# Nanobody design review: 6-pyruvoyl tetrahydrobiopterin synthase

The starting design is a nanobody set against a mostly helical face of 6-pyruvoyl tetrahydrobiopterin synthase. All structures and binding changes here are computed, not measured in the lab.

Target sequence: MGDPIVYLTRIESFSAAHRLHSLQLSDQDNYEIYGKCNNPNGHGHNYKVEITIKGKVDKQTGMVMNITDLKKIIQETIMEVLDHKNLDQDVPYFKEIVSTTENLSVFIWKQLSSSLPSGMLHCVKIHETDKNIVEFYGEFDKSV

Starting nanobody: EVQLVESGGGLVQAGGSLRLSCVASGIEEGLKNLAWYRQPPGNERDWVATILRMFNFYADSVKGRFTVSRDNAKNTLYLQMNSLEPEDTATYYCWDFEKFIWGQGTLVTVSS

Predicted starting complex, target first:
């Protein structure tokens, strides 16, 4: 019988401000598409982020990964970069990329995919609100 | 303005060692959230290793052979590469994934 593969989720929260604005669109199109979220003064969210990893359960420790280590990694790569920040002004990634929750999930994936054991990151799930949730599994469309 | 400059690349025989350096200029915060990537000829950039404040991570292909370290007094990130194999041949880049800055790269060629 093979070793069990287990999924482990760590949840963290951060607060950030942003504006939904695309450099690829006219000012009129930005206002029509994003509405109130295009306000030049910005707005904020209390984001909840669920980081799911997967791996074999170590027979000696009984763990996929030490939870304390996972917490510290998320703190250093995600929370210190995003918490109490303006996404568009403080995070270079969002200077030319619209700070939608979808794009935020891709950003977080990129930060973590080279900050965890290879192949371990399974899902980045972001709650923008209690009702608006995005999941990213690291899939990129290779088709044209 | 912030710049990253890699050095220490060259030609080495398989089984040999090299130490790469990445000197960061224009940074006053100390080195953190840095990574090494490599681009084999004709291929995309691949992640090699990451250094965080308290953790180092390595791609499976280099684990046990490569070690990252830093000297904050010199604003320098190092990649010690041991037991080199021909498939390690690539241009090696330093990346700051907090500030989103690449270095210019240093070429490593490993001959059989």
């Amino acid at each position: 019988m093979g070793d069990p593969i287990v999924y482990l989720t760590r949840i963290e929260s951060f607060s950030a401000a942003h504006r939904l604005h695309s450099l690829q669109l006219s000012d009129q199109d930005n206002y029509e598409i994003y509405g109130k979220c295009n306000n030049p003064n910005g707005h904020g969210h209390n984001y909840k982020v669920e980081i799911t990893i997967k791996g074999k359960v170590d027979k000696q420790t009984g763990m996929v990964m030490n939870i304390t280590d996972l917490k510290k990694i998320i703190q250093e790569t995600i929370m210190e970069v995003l918490d109490h920040k303006n996404l568009d002004q403080d995070v270079p990634y969002f200077k030319e990329i619209v700070s939608t929750t979808e794009n935020l999930s891709v950003f977080i994936w990129k930060q973590l995919s080279s900050s965890l054991p290879s192949g371990m990151l399974h899902c980045v799930k972001i709650h923008e609100t209690d009702k608006n949730i995005v999941e990213f599994y690291g899939e990129f469309d290779k088709s044209v | 303005e912030v710049q990253l400059v890699e050095s220490g690349g060259g030609l080495v025989q398989a089984g040999g060692s090299l130490r790469l350096s990445c000197v960061a200029s224009g940074i006053e915060e100390g080195l953190k959230n840095l990574a090494w990537y490599r681009q084999p000829p004709g291929n995309e950039r691949d992640w090699v290793a990451t250094i965080l404040r308290m953790f180092n991570f390595y791609a499976d292909s280099v684990k046990g052979r490569f070690t990252v370290s830093r000297d904050n007094a010199k604003n320098t990130l190092y990649l010690q590469m041991n037991s080199l194999e021909p498939e390690d041949t690539a241009t090696y880049y330093c990346w700051d994934f907090e500030k989103f800055i690449w270095g210019q790269g240093t070429l490593v060629t490993v001959s059989s």

Numbering runs sequentially along each chain, not by an antibody scheme.

CDR2 supplies most of the contacts. Its Leu52 rests on target Thr77, and its Arg53 hydrogen-bonds through the backbone to target Glu76 while forming a salt bridge with Glu80. Binder Phe55 covers target Asp69, Lys72 and Ile73, and binder Phe57 spans Ile73 and the Ser115–Pro117 loop. The nanobody's Trp47 and Thr50 meet target Ser114, while Phe100 in CDR3 lies against target Pro92, Tyr93 and Phe107.

## M54S, F55I and F100Y

This mutant, changed twice in CDR2 and once in CDR3, is predicted to bind more tightly and becomes the template, the design that further swaps build on. Where Met54 only grazes target Lys72, Ser54 sits against it and hydrogen-bonds to Glu76, a natural pairing of hydroxyl and carboxylate. Ile55 keeps only target Asp69, and Tyr100 trades target Pro92 for Lys110. The added hydrogen bond may drive the gain, but no swap is tested alone.

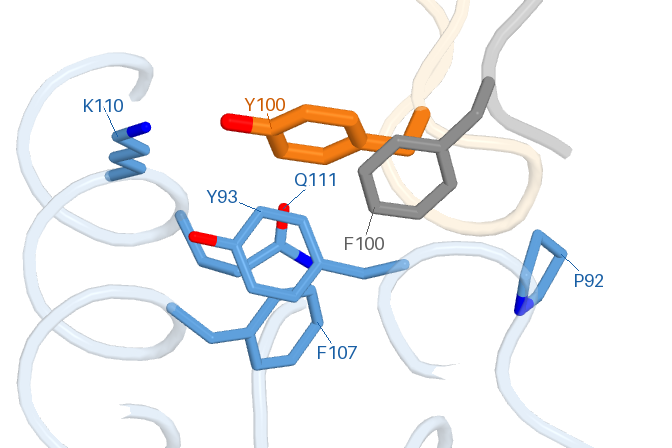
F100Y beside target Pro92, Tyr93, Phe107 and Lys110, with the old side chain gray, the new one orange and target residues blue. These views use one predicted model apiece and draw its polar contacts as dashes; only those that persist from model to model count as bonds in the text.

## N33E, R53W and F57W

These CDR1 and CDR2 swaps bring a large predicted loss, and the mutant cannot be placed reliably. In the template, Asn33 hydrogen-bonds to the backbone of target Glu76, Arg53 pairs with target Glu80, and Phe57 touches target Ile73. Adding an acid and removing a positive charge beside two glutamates plausibly causes repulsion, and the tryptophans may be too bulky.

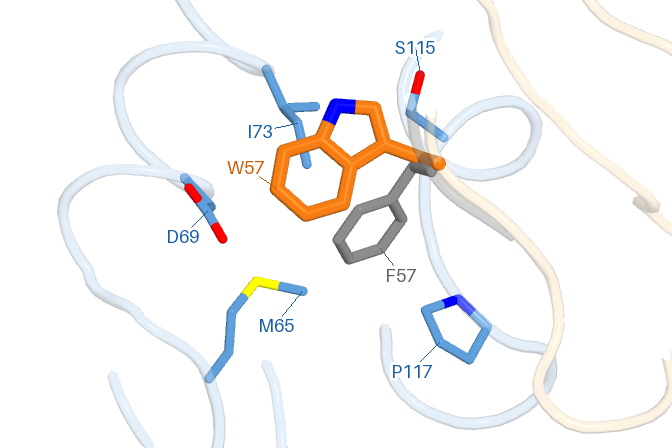
F57W, laid onto the template's pose, near target Ile73, Ser115 and Pro117.

## L52M, F97L and E98Y

The mutant is predicted to bind more weakly. Met52 adds target Thr77 and Ser115 to leucine's contacts, and Tyr98 in CDR3 settles on target Val81. However, the template's Phe97 lies against target Thr77, Gln111 and Ser114, with a backbone hydrogen bond to Gln111, whereas Leu97 only skims the surface. Framework Tyr37 also loses a hydrogen bond to target Ser114. These losses seem to outweigh the additions.

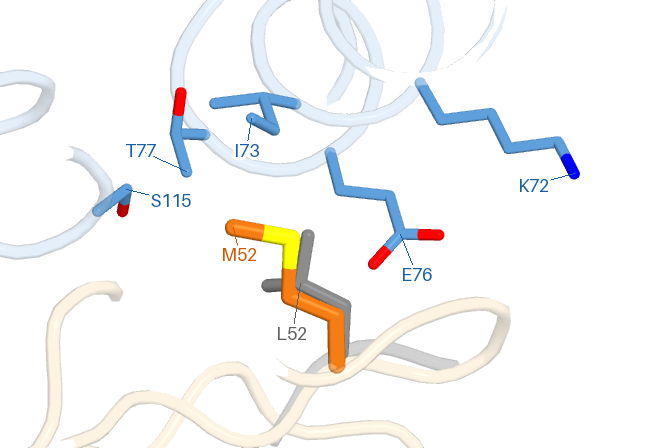
L52M among target Ile73, Glu76, Thr77 and Ser115.

## N33R and R53K

This pair is computed to be unfavorable. Arg33 keeps the hydrogen bond to the backbone of target Glu76 and adds a salt bridge with Glu80, while Lys53 reproduces the old arginine's contacts. The contacts do not explain the loss, a reminder that an extra salt bridge need not help.

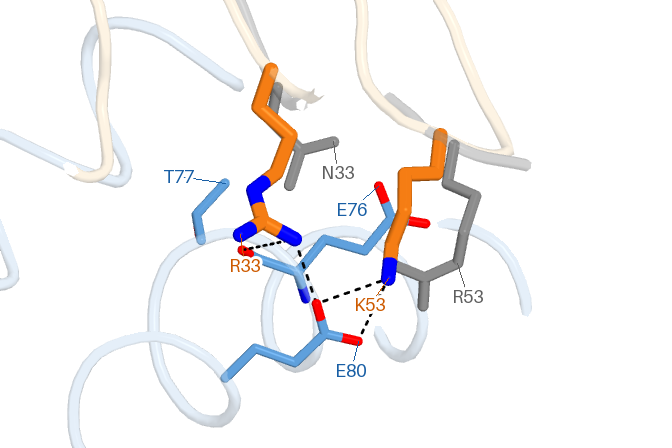
R53K and N33R facing target Glu76, Thr77 and Glu80.

## L52M, W95I and Y100D

Together these swaps are predicted to be very harmful, leaving no dependable model of the complex. In CDR3, Trp95 has little contact to lose, but Tyr100 lies on target Tyr93, Phe107 and Lys110. A small, charged aspartate probably suits that aromatic patch poorly, though the other swaps may contribute.

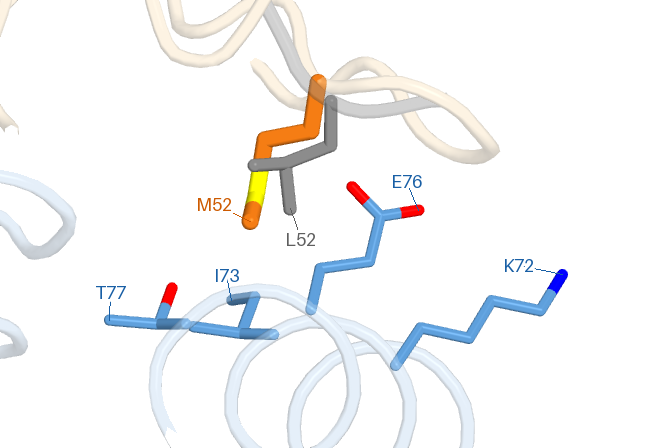
L52M beside target Lys72, Ile73, Glu76 and Thr77.

## L52F and F97L

This mutant is predicted to bind far more weakly, and its position on the target is uncertain. A rigid ring may not fit where Leu52 meets target Ile73 and Glu76, and shrinking binder Phe97 could loosen the contact around target Gln111.

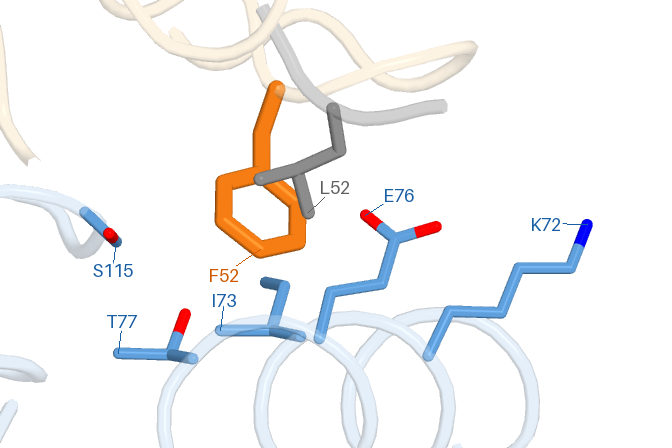
L52F with target Ile73, Glu76, Thr77 and Ser115.

## N33V, L52M and F57R

The result is a large predicted gain, and this mutant becomes the template. Arg57 keeps phenylalanine's contact with target Ile73 and also reaches Ser115, hydrogen-bonding to its backbone. Arginine's greasy stem and polar tip appear well matched to this boundary between helix and loop. Flexible Met52 adds target Thr77, and Val33 exchanges a hydrogen bond for packing against target Glu76. The credit belongs to the three as a set.

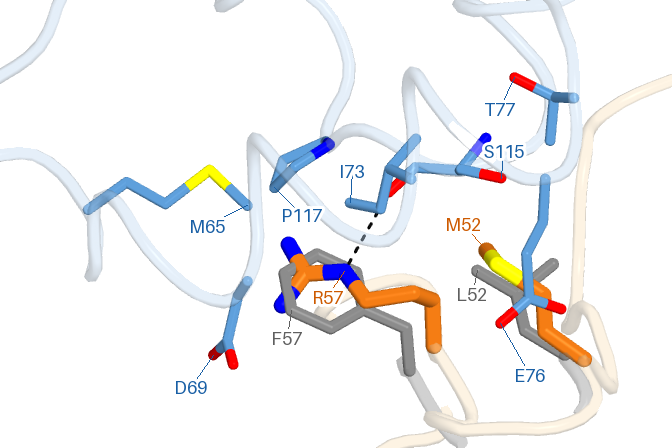
F57R and L52M against target Ile73, Glu76, Thr77 and Ser115.

## I55H, R57Y and K99H

These swaps are computed to be strongly unfavorable, with no trustworthy pose. Tyrosine may be unable to reproduce the bond from Arg57 to target Ser115, and histidine may disturb the fit of Ile55 on target Asp69 and Lys72. Lys99 in CDR3 only brushes target Pro92, so it has little direct contact at stake.

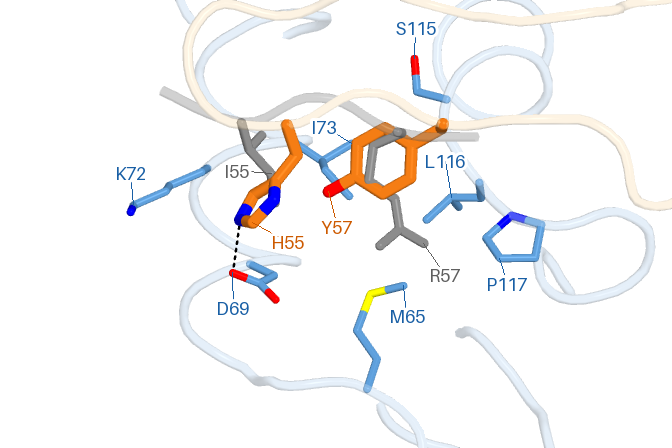
R57Y and I55H near target Asp69, Lys72, Ile73 and Ser115.

## T50L, M52K and F97K

A large predicted loss follows, and the nanobody finds no clear seat. Leucine lacks the hydroxyl that Thr50 in CDR2 can offer the backbone of target Ser114. The lysines put charges where Met52 and Phe97 pack around target Thr77, and burying those charges is probably costly.

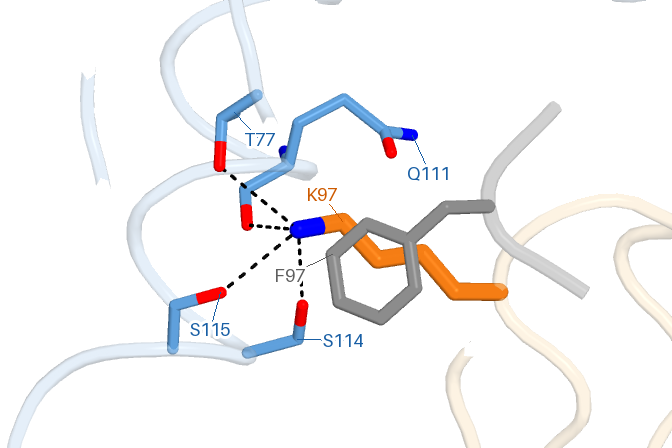
F97K beside target Thr77, Gln111, Ser114 and Ser115.

## R53K, F97G and Y100D

The mutant is predicted to bind much more weakly. Lys53 keeps the salt bridge to target Glu80 but not the one arginine also makes with Glu76 in this template. Gly97 retains only its backbone bond to target Gln111. Asp100 gains a salt bridge with target Lys110 but leaves Phe107. The new charge pair and added contacts from binder Trp95 and Glu98 apparently cannot replace the lost packing.

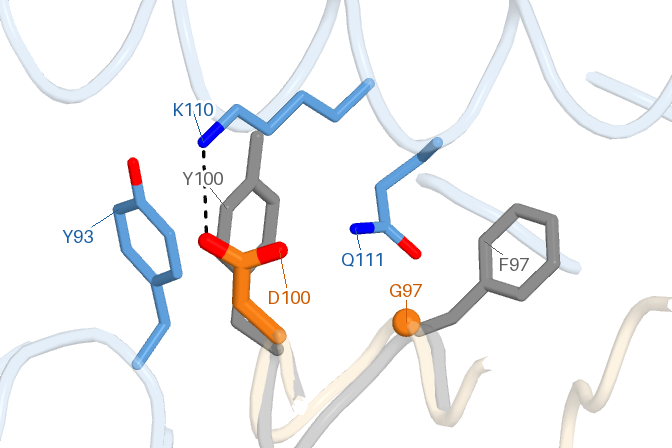
Y100D and F97G near target Tyr93, Lys110 and Gln111, with the template laid onto the mutant's pose.

## S54G and E98D

This pair is predicted to be very harmful and yields no convincing complex. Glycine removes the Ser54 hydroxyl that bonds to target Glu76 and may make CDR2 floppier. Because Glu98 hardly reaches target Pro92, the serine is the likelier loss, although the two swaps are not separated.

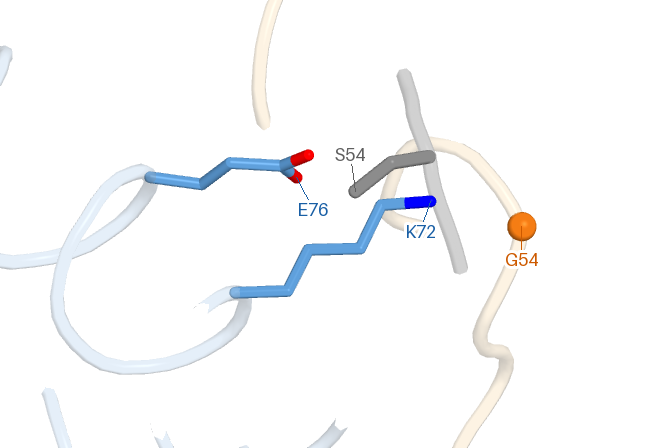
S54G next to target Lys72 and Glu76.

## V33I and T50R

The mutant is computed to be highly unfavorable, and its placement is unresolved. Isoleucine adds just one carbon where Val33 meets target Glu76. Arginine is much longer than Thr50, so crowding at target Ser114 seems the more probable cause.

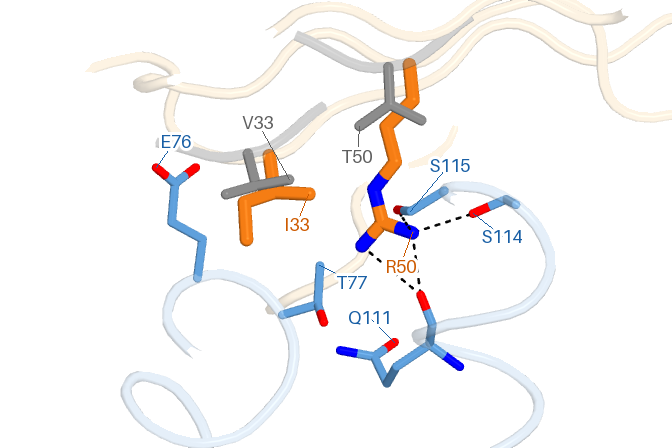
T50R and V33I with target Glu76, Thr77, Ser114 and Ser115.

## R57L, F97A and Y100I

These swaps give a large predicted loss. Leu57 stays on target Ile73 but gives up Ser115, having no side-chain donor for the hydrogen bond. Ala97 scarcely reaches target Gln111 and Ser114, and Ile100 holds target Tyr93 without Phe107. Thinning the interface in three places at once probably accounts for the result.

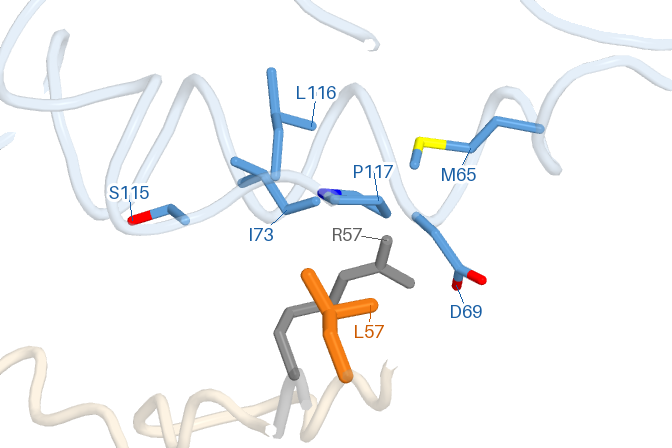
R57L near target Ile73, Ser115, Leu116 and Pro117.

## R57Y, W95Y and F97D

This mutant is predicted to bind far more weakly, with no reliable pose to inspect. Aspartate puts a charge where Phe97 covers target Thr77, Gln111 and Ser114, and tyrosine presumably forfeits the Arg57 bond to target Ser115. Trp95 only grazes target Ser114, so its share is unclear.

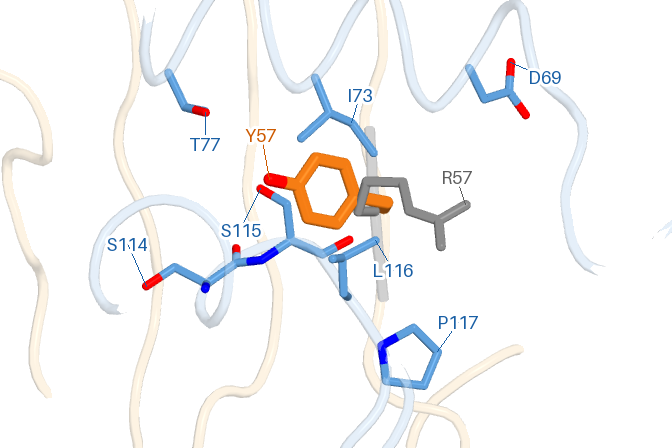
R57Y, overlaid on the template's pose, beside target Ile73, Ser114 and Ser115.

## R53P, R57M and Y100R

The combination is predicted to be severely harmful, and no credible arrangement emerges. Proline removes both the charge and the backbone NH of Arg53, which likely undoes its hold on target Glu76 and Glu80. Met57 lacks a donor for target Ser115, and Arg100 takes away the ring that lies on target Tyr93 and Phe107.

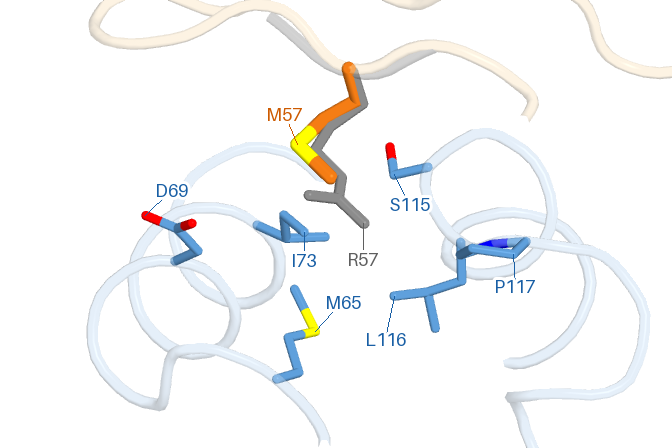
R57M, placed on the template's pose, near target Ile73, Ser115 and Pro117.

## F97L and E98Y

This CDR3 pair is predicted to be helpful and is carried forward. Leu97 gives up packing on target Gln111 but keeps the backbone bond to it, along with contacts to Thr77 and Ser114. Tyr98 replaces a nearly idle glutamate, hydrogen-bonding to target Glu80 and the Glu76 backbone while resting on Val81.

The same pair, made together with L52M, gives a predicted loss on the earlier template. That mutant differs from this one only in lacking N33V and F57R, which suggests that those swaps help CDR3 seat itself.

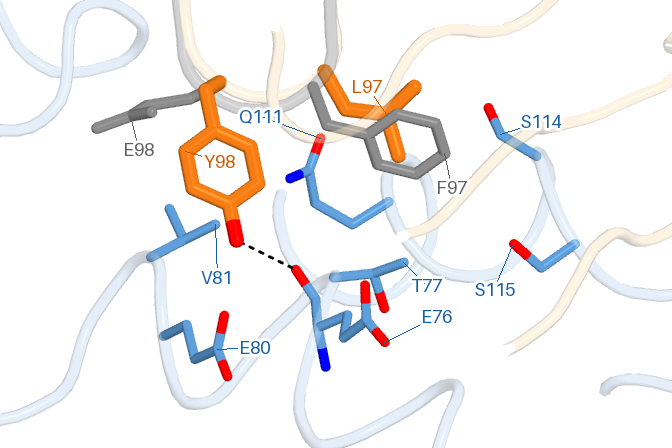
F97L and E98Y among target Glu76, Thr77, Glu80, Val81, Gln111 and Ser114.

## The final design and what the target wants

The best design carries N33V, L52M, M54S, F55I, F57R, F97L, E98Y and F100Y, and is predicted to bind far more tightly than the start, in a confidently modelled pose.

Final nanobody: EVQLVESGGGLVQAGGSLRLSCVASGIEEGLKVLAWYRQPPGNERDWVATIMRSINRYADSVKGRFTVSRDNAKNTLYLQMNSLEPEDTATYYCWDLYKYIWGQGTLVTVSS

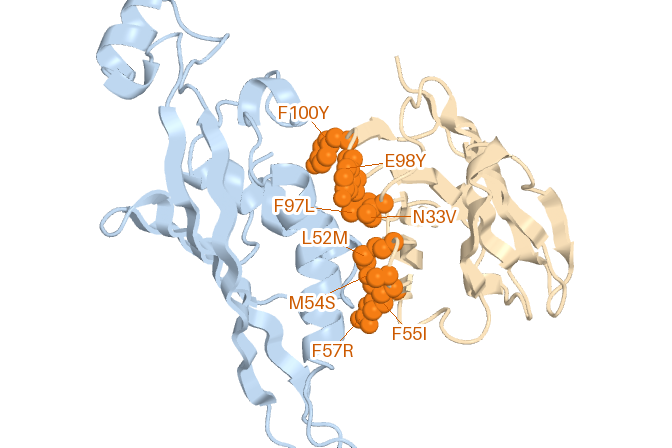
The whole final complex, with the target pale blue, the binder pale orange and side chains that differ from the start as orange spheres.

Since every mutant combines swaps, preferences at single positions are inferences. Around target Glu76 and Glu80, the predictions favor hydrogen-bond donors and a well-placed positive charge, supplied by binder Ser54, Tyr98 and Arg53. Beside them, moderately sized nonpolar side chains (binder Val33, Met52 and Ile55) cover the target helix from Asp69 to Thr77.

At target Ser114 and Ser115, they favor a small hydroxyl residue at binder position 50 and a long donor such as Arg57, supported by framework Tyr37 and Trp47. CDR3 fares best with a substantial hydrophobic residue at 97, phenylalanine or leucine depending on its neighbors, and an aromatic ring at 100 against target Tyr93 and Phe107.

The predictions disfavor combinations that put a charged or tiny residue at binder position 97, remove the ring at 100, enlarge 50, place phenylalanine or lysine at 52, or replace Arg53, Ser54 or Arg57. Both mutants that add a salt bridge are predicted to bind more weakly, so preserving packing and hydrogen bonds looks a better route than adding charge pairs.